The target is the bacterial acetyltransferase YpeA, or a domain of it: MEKKVDIQYRMAELTDLEEITALVRQAALEMSCRGIDQWDELYPIREDFEQDIRRGQMTVGTLAGRAAVIYTINGACDPEYEGAAWKYPDKSCCILHRLCVNPLFQNRGIARQTMEHLERENAAKGVEAIRLDVFSRNPSALKLYRNCGFEKVGTVRWRKGLFYLMEKYLTNQ

The starting binder is an antibody Fv: VH: QVQLVQSGAEVKKPGASVKVSCKAFGYTFLASEIHWVRQAPGQGLEWVGWIIVNSGKTNYAQKFQGRVTMTRDTSISTAYMELSRLRSDDTAVYYCARTDDDNGAIGIWGQGTMVTVSS VL: DIQMTQSPSSVSASVGDRVTIACRASESIGMRLNWYQQRPGKAPQLLIYAADKLQSGVPSRFSGSGSGTDFTLTINSLQPEDFATYYCQQDYDPHFTFGGGTKLEIK

Folding the sequences together gives this model.
Amino acid sequence: MEKKVDIQYRMAELTDLEEITALVRQAALEMSCRGIDQWDELYPIREDFEQDIRRGQMTVGTLAGRAAVIYTINGACDPEYEGAAWKYPDKSCCILHRLCVNPLFQNRGIARQTMEHLERENAAKGVEAIRLDVFSRNPSALKLYRNCGFEKVGTVRWRKGLFYLMEKYLTNQ
Amino acid sequence: QVQLVQSGAEVKKPGASVKVSCKAFGYTFLASEIHWVRQAPGQGLEWVGWIIVNSGKTNYAQKFQGRVTMTRDTSISTAYMELSRLRSDDTAVYYCARTDDDNGAIGIWGQGTMVTVSS
Amino acid sequence: DIQMTQSPSSVSASVGDRVTIACRASESIGMRLNWYQQRPGKAPQLLIYAADKLQSGVPSRFSGSGSGTDFTLTINSLQPEDFATYYCQQDYDPHFTFGGGTKLEIK
């Protein structure tokens, strides 16, 4: 029997910016302590979050009035996405960026529940596929996306090393 | 079921070139990077370089720059390493390998191809 | 390029012994160090990735530690099948490098 956490999802607002910035900084620090050096002082930064919020592209999930998770959905991707073995090249798609669970709420299934939420919401909007990149040295993220049914369709090397390009076809209701 | 199968042993004279193939099975070849690592008889492992299959981008160890070329043919899921101007000290087993999907470290190896360079 | 120095170059030990193998990087590589086992006539096999994480299927008597420039592979309660050569390898720098290897001989 799956137990769901009572997360309230809404569009992030500029009044959330300080809390979101602090959340991501703490997550980056904890990742670094585990040898996962994907995020640092150069990326992601406060200005990235502010831009996502101003464009209406960032979602925050709250638990007991605190930010528990954030993510960004848009159509923006790096040029290296063009070379991947996309199984659905002619389908409408969106790109998932900066999925981050507040370290205070980790190990409660929040990441998986959030993936289910964003998949349903985007399928309802007519999005047919979700694409993302994931750091090859982040085993928790790799396990999450594979368990959610994402498939590896390419690789790219960026500043921090090897990233996998992944895709999932969404079942439209 | 993921497997890398390499071409057979080669005997070459100094000054010649050799091209070793590495055929991938059981996974989406385009979605990987391929490393080449060699080992001279009785010696340690030496990284030669990598190729990103989807883009064709390569990166070679300094020692091999100018003598090695890594390519791939995506239609037959095969990577290649060509080493030119062979010397006797290029005698080695040449392995292709790819990264492990769960951790990004080199974790899946071909069986190796012996290249012997002798006059 | 980052030079990887292993010590000792060879070691003899008895079944049941605890063996440690050292690897030193010429500059800091964080935790981007992997350990490989190579049995005679075989391709290398990944044992440890990211300095201290055990590859799936590798016995728990193997462990890794260290960060920065100094790293250690430990084999607790040495078994006969552990006869092999062990290599460290850094994947921090875009030009990957291996250590010179440590040959483990079982008395």

The site comprises strand residues from K152 to Y164, helix residues including R146, and loops around G35, A84 and R137. It is rich in positive charge. Target residues carry no prefix, while H: and L: mark the binder's heavy and light chains, each numbered sequentially. All structures and outcomes are computational estimates, and none has been measured. Each mutant is built from and compared with the baseline, the best design so far.

## Mutant 1

Problem: What do H:A31->V in CDR-H1 and H:N103->T in CDR-H3 do together?

Solution: The predicted effect is negative, and the baseline stays. H:A31 packs against K152 and V153 and hydrogen-bonds to K152 through its backbone, whereas H:N103 only grazes S136, R137 and L142. Branched valine may crowd the strand, but the mutant has no reliable pose, and neither substitution is isolated.

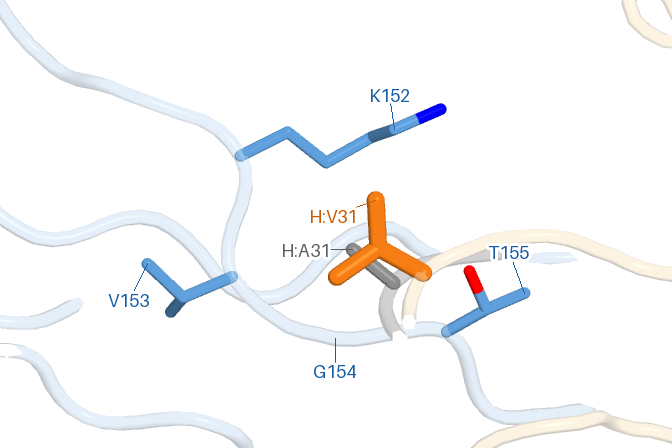
H:A31->V is shown beside K152 to T155, with the old side chain gray, the new one orange and target residues blue. Throughout, dashed lines are the polar contacts of just the one model drawn; only those that persist from model to model count as bonds in the text.

## Mutant 2

Problem: How does H:A31->L fare alongside H:D102->E in CDR-H3?

Solution: The pair is predicted to be very damaging and is dropped. In the baseline, H:D102 forms a salt bridge with R146. Glutamate keeps the charge but reaches farther, while leucine adds bulk beside K152. Either could spoil the fit, though the new contacts are uncertain.

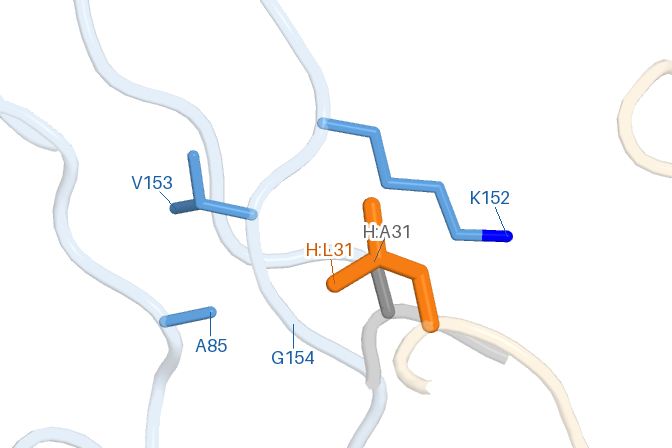
H:A31->L is shown with A85, K152, V153 and G154.

## Mutant 3

Problem: What follows from H:L30->R in CDR-H1?

Solution: It is predicted to boost binding and enters the baseline. Both side chains rest against A85, so the contacts do not explain the gain. Arginine may suit this spot because its long stem preserves packing while its charged tip can face water.

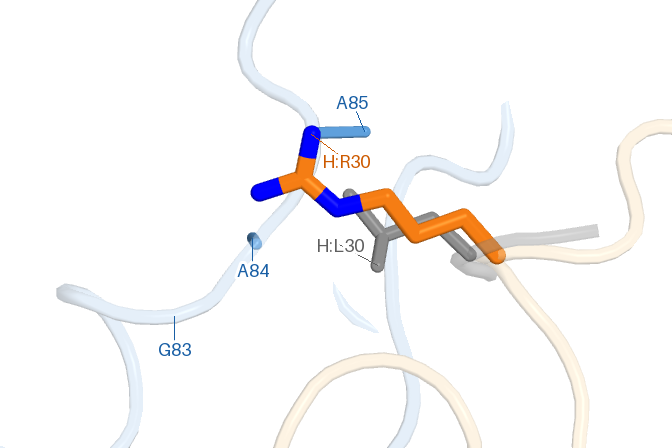
H:L30->R is shown with G83, A84 and A85.

## Mutant 4

Problem: How does H:V53->I in CDR-H2 compare with the baseline?

Solution: It is predicted to be tolerated, ranking about the same, and is not kept. Neither side chain touches the target consistently. H:R30 gains a hydrogen bond to the A84 backbone, without evident benefit.

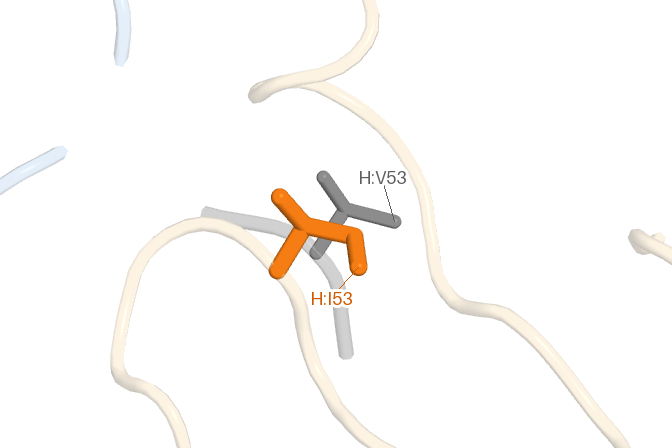
H:V53->I is shown, with no target residue near enough to draw.

## Mutant 5

Problem: What is the effect of H:A31->Y?

Solution: The mutant greatly underperforms in silico and is set aside. Alanine's contacts with K152 and V153 give way to a complex that cannot be modelled with confidence. Here position 31 alone is responsible, suggesting that a space suited to a methyl group cannot hold a phenol ring.

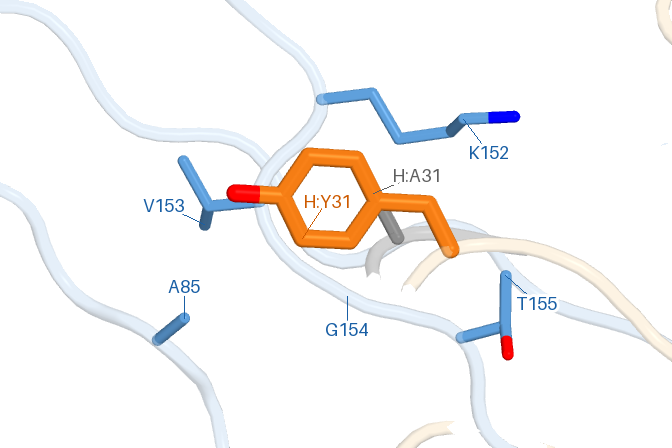
H:A31->Y is shown with A85 and K152 to T155.

## Mutant 6

Problem: What happens with H:R98->K and H:D101->N, both in CDR-H3?

Solution: Together they are predicted to diminish binding, so neither is kept. H:K98 has no persistent contact, removing a like charge from beside K152. However, H:N101 offers K152 only a hydrogen bond where aspartate makes a salt bridge. Its backbone still bonds to R146 and also reaches Y164, while H:E33 shifts its packing from L162 to R157. The lost charge pair plausibly outweighs any relief from repulsion, but the two effects are not separated.

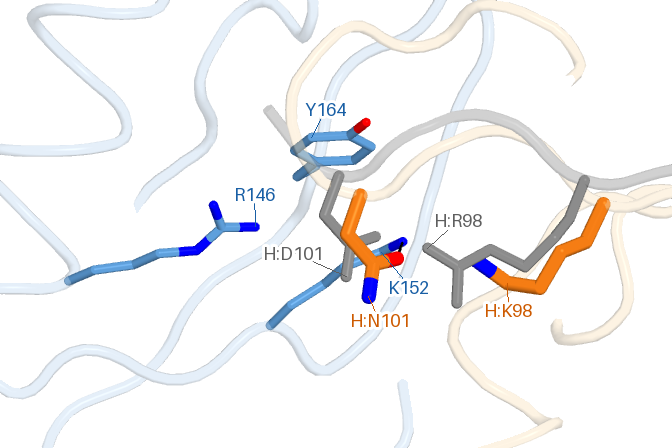
H:D101->N and H:R98->K are shown with R146, K152 and Y164.

## Mutant 7

Problem: How does the design respond to H:A31->H?

Solution: The substitution is predicted to be harmful, and alanine stays. Histidine retains alanine's contacts and adds hydrogen bonds to the backbones of K152 and V153, while H:R98 no longer sits near K152. These changes look favorable and do not explain the result. Accommodating the ring may carry a cost in strain or lost hydration.

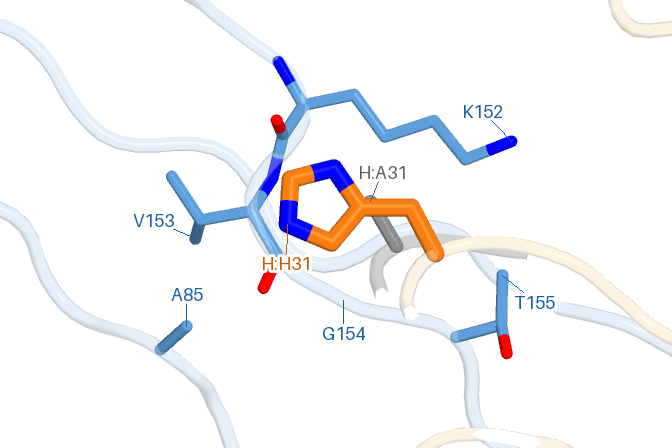
H:A31->H is shown with A85 and K152 to T155.

## Mutant 8

Problem: What results from combining H:R30->S, H:R98->L and H:D102->T?

Solution: The predicted effect is strongly negative, and all three are discarded. Serine offers less surface to A85, leucine removes the positive charge near K152, and threonine cannot form a salt bridge with R146. That bridge is a plausible loss, but no dependable pose emerges and the blame cannot be divided.

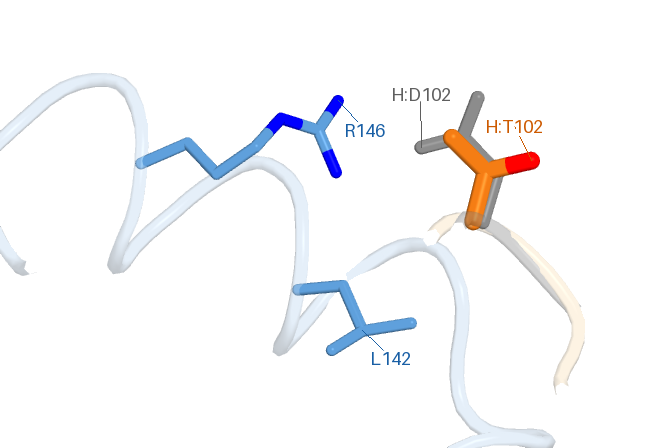
H:D102->T is shown with L142 and R146.

## Mutant 9

Problem: What does H:D100->R in CDR-H3 do?

Solution: It is predicted to diminish binding sharply and is not adopted. H:D100 bonds to Y164 through its backbone, which arginine could do in principle, yet the mutant finds no convincing placement. A large positive side chain may be repelled by this basic site or may reshape the loop.

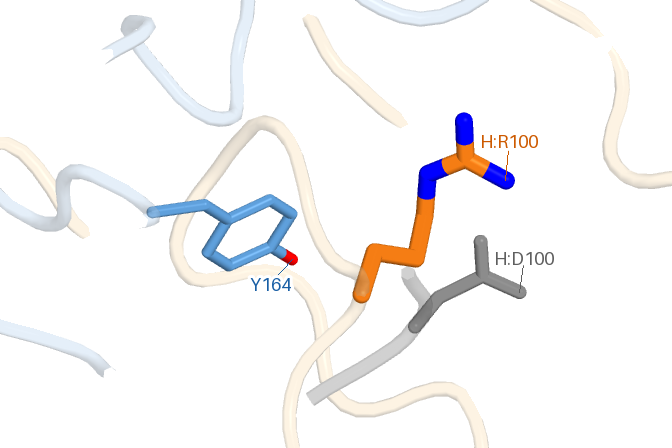
H:D100->R is shown near Y164, with the mutant laid onto the baseline's pose.

## Mutant 10

Problem: How do H:A31->F and H:D102->S perform together?

Solution: They underperform by a wide margin in silico, leaving the baseline unchanged. The bound arrangement is uncertain, but phenylalanine puts a ring where alanine meets K152 and V153, and serine lacks the charge that pairs with R146. Both may contribute.

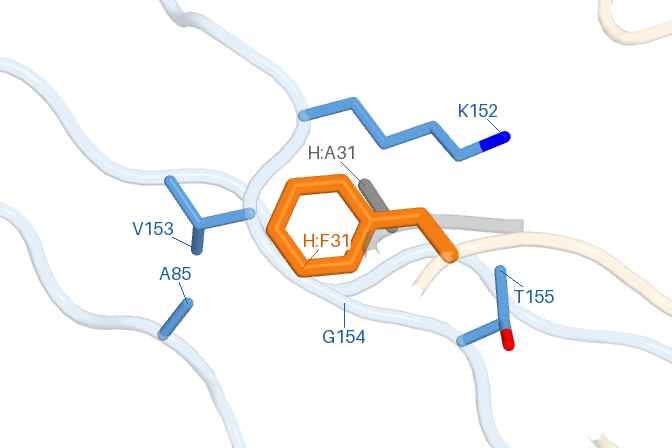
H:A31->F is shown with A85 and K152 to T155.

## Mutant 11

Problem: What comes of H:D101->S together with L:D91->R in CDR-L3?

Solution: This pair is predicted to be highly damaging and is dropped. The two aspartates form salt bridges with K152 and R137, respectively. Serine removes one negative charge, and arginine reverses the other. Lost attraction and new repulsion are likely causes, though there is no trustworthy pose to check.

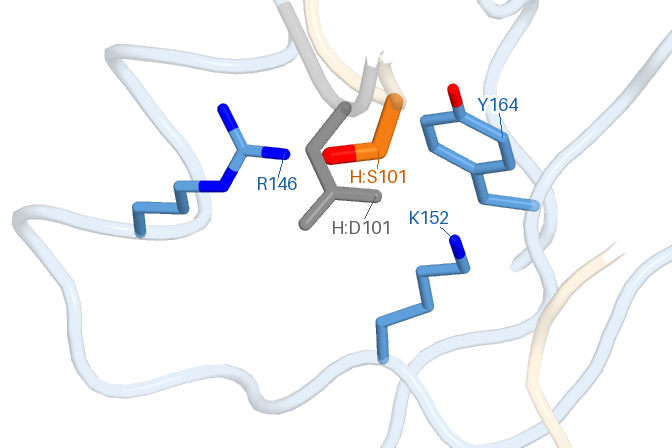
H:D101->S is shown with R146, K152 and Y164, with the mutant laid onto the baseline's pose.

## Mutant 12

Problem: Where does a mutant with H:N103->Y and L:D91->T rank?

Solution: Its predicted effect is strongly negative, so the baseline holds. Threonine gives up the salt bridge to R137, while tyrosine adds bulk where asparagine just brushes S136, R137 and L142. Either could disturb the region around R137, but the new contacts remain unresolved.

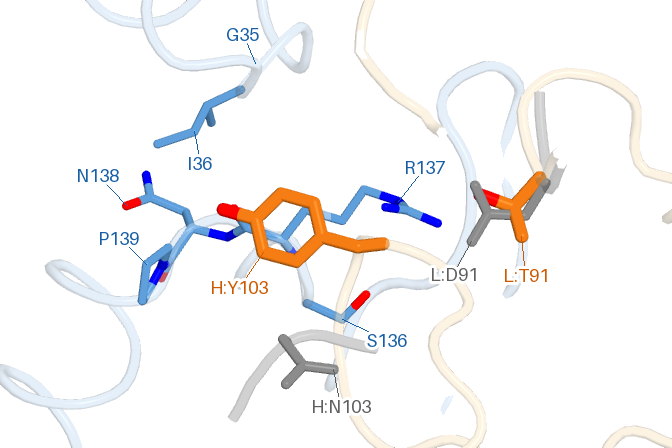
H:N103->Y and L:D91->T are shown near G35 and S136 to P139, with the mutant laid onto the baseline's pose.

## Mutant 13

Problem: What happens when H:V53->I joins L:M31->N in CDR-L1 and L:P94->Q in CDR-L3?

Solution: The combination is predicted to be advantageous, and all three enter the baseline. L:M31 only packs against G35, whereas the amide of L:N31 hydrogen-bonds to its backbone, a natural way to engage a glycine. Positions H:53 and L:94 make no lasting target contact before or after. Elsewhere, H:R30 gains a bond to the A84 backbone and L:K53 loses one to the R34 backbone. Since H:V53->I alone is about neutral, the light-chain substitutions probably matter, though their shares are unknown.

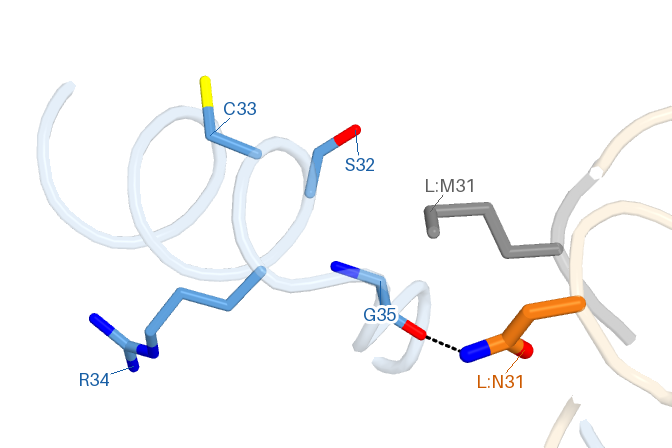
L:M31->N is shown with target residues S32 to G35.

## Mutant 14

Problem: What is the effect of H:N54->R in CDR-H2?

Solution: It underperforms in silico and is not kept. Asparagine lies against A84 and hydrogen-bonds to the T155 backbone. Arginine instead touches A84, A85 and V153 and bonds to the backbones of the latter two, while H:R30 loses its bond to A84. The new contacts apparently fail to make up for those they displace.

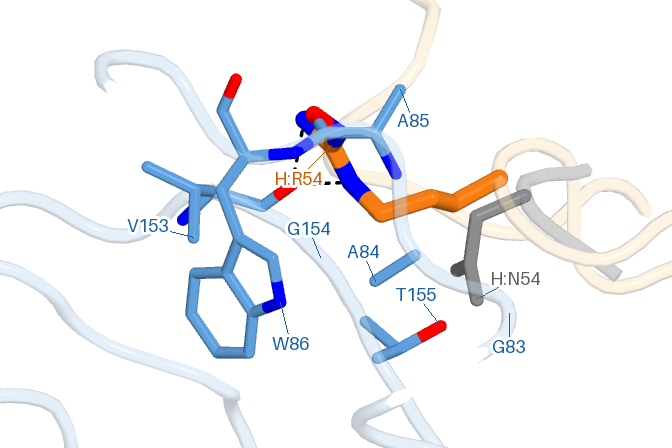
H:N54->R is shown with G83 to W86 and V153 to T155.

## Mutant 15

Problem: How do H:A105->V in CDR-H3 and L:R32->I in CDR-L1 fare?

Solution: They are predicted to be helpful, and both join the baseline. L:R32 forms a salt bridge with D37 and bonds to the K160 backbone, but also brings its positive charge close to R137. Isoleucine gives up these interactions and packs against R137. H:S32 gains a hydrogen bond to K152, and H:I52 now rests against R157. Relief from repulsion is a plausible cause. Position H:105 has no regular target contact in either form, though an indirect contribution remains possible.

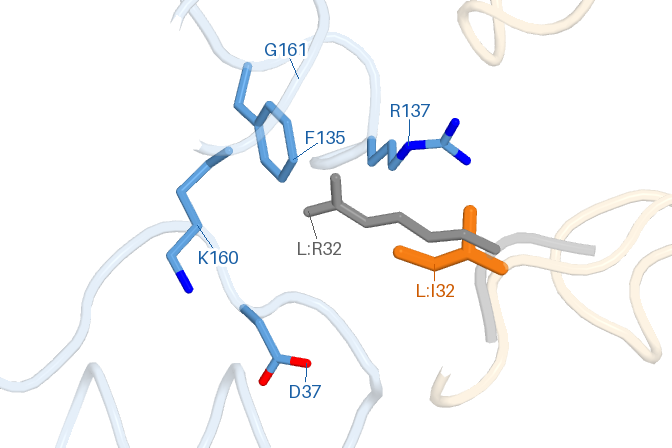
L:R32->I is shown with D37, F135, R137 and K160.

## Mutant 16

Problem: What follows from H:N54->V?

Solution: The predicted effect is negative, so asparagine stays. Valine packs against G83, A84 and G154, but its side chain cannot hydrogen-bond to T155. The backbone bond from H:G104 to Y164 also disappears. Arginine and valine both lose the T155 bond, which suggests that it matters more than extra packing.

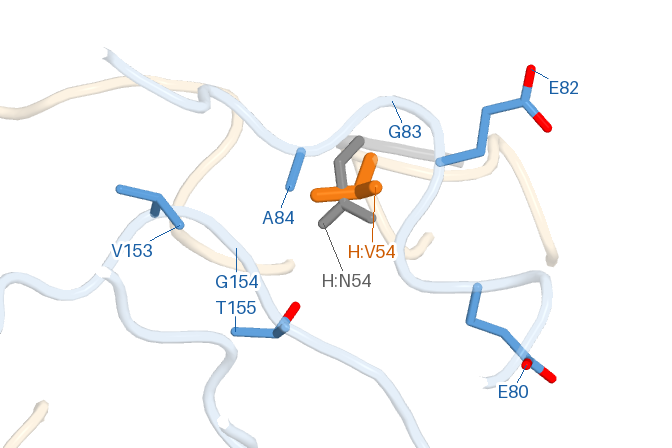
H:N54->V is shown with G83, A84, G154 and T155.

## Mutant 17

Problem: What does H:N54->V do when paired with L:D91->G?

Solution: The pair is predicted to be severely harmful and is discarded. It removes the side chains that bond to T155 and pair with R137, and no credible pose remains. Because H:N54->V alone costs less on the same baseline, the further drop points to L:D91->G, perhaps through lost charge or a looser loop.

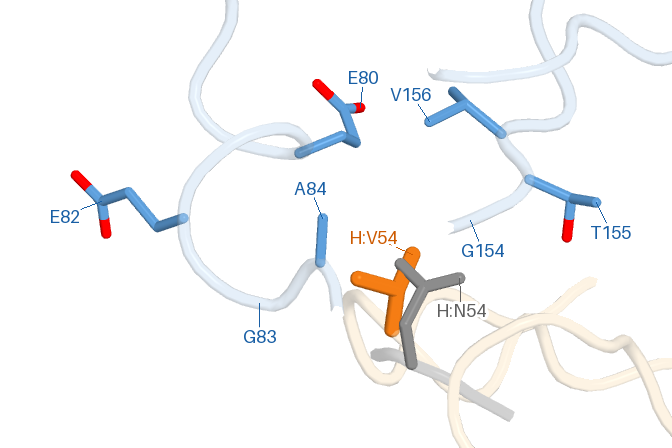
H:N54->V is shown with E82 to A84 and G154 to V156.

## What the predictions favor

The best design overall is mutant 15: VH: QVQLVQSGAEVKKPGASVKVSCKAFGYTFRASEIHWVRQAPGQGLEWVGWIIINSGKTNYAQKFQGRVTMTRDTSISTAYMELSRLRSDDTAVYYCARTDDDNGVIGIWGQGTMVTVSS VL: DIQMTQSPSSVSASVGDRVTIACRASESIGNILNWYQQRPGKAPQLLIYAADKLQSGVPSRFSGSGSGTDFTLTINSLQPEDFATYYCQQDYDQHFTFGGGTKLEIK

It carries H:L30->R, H:V53->I, H:A105->V, L:M31->N, L:R32->I and L:P94->Q. It far outperforms the start in silico, and its interface is modelled with moderate confidence.

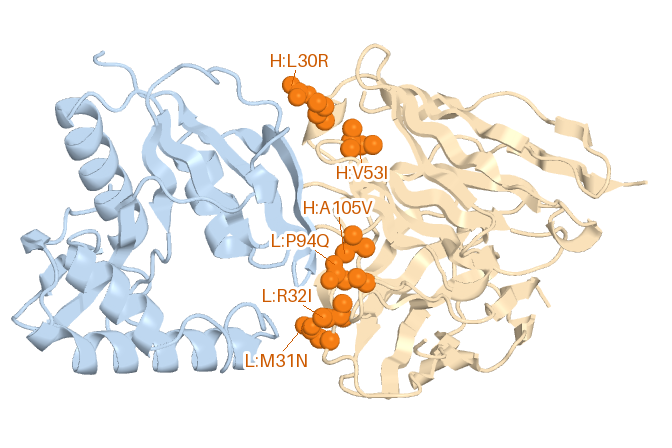
The final complex is shown with the target pale blue, the binder pale orange and the side chains that differ from the start as orange spheres.

The predictions favor acidic partners for the target's basic residues: H:D101 for K152, H:D102 for R146, L:D91 for R137 and H:E33, which is never varied, for R157. H:W50, H:I52 and L:F96 also pack around R157, and in the final model L:Q94 hydrogen-bonds to it and to the W158 backbone. The CDR-H3 backbone holds Y164.

Around this core, the models prefer a small alanine at H:31, an asparagine at H:54 to reach the T155 backbone, and arginine over leucine at H:30. A polar L:31 and a nonpolar L:32 are favored too, although only as parts of combinations. The predictions argue against enlarging H:A31, placing arginine at H:100, removing the salt-bridging aspartates, or trading the T155 hydrogen bond for more packing.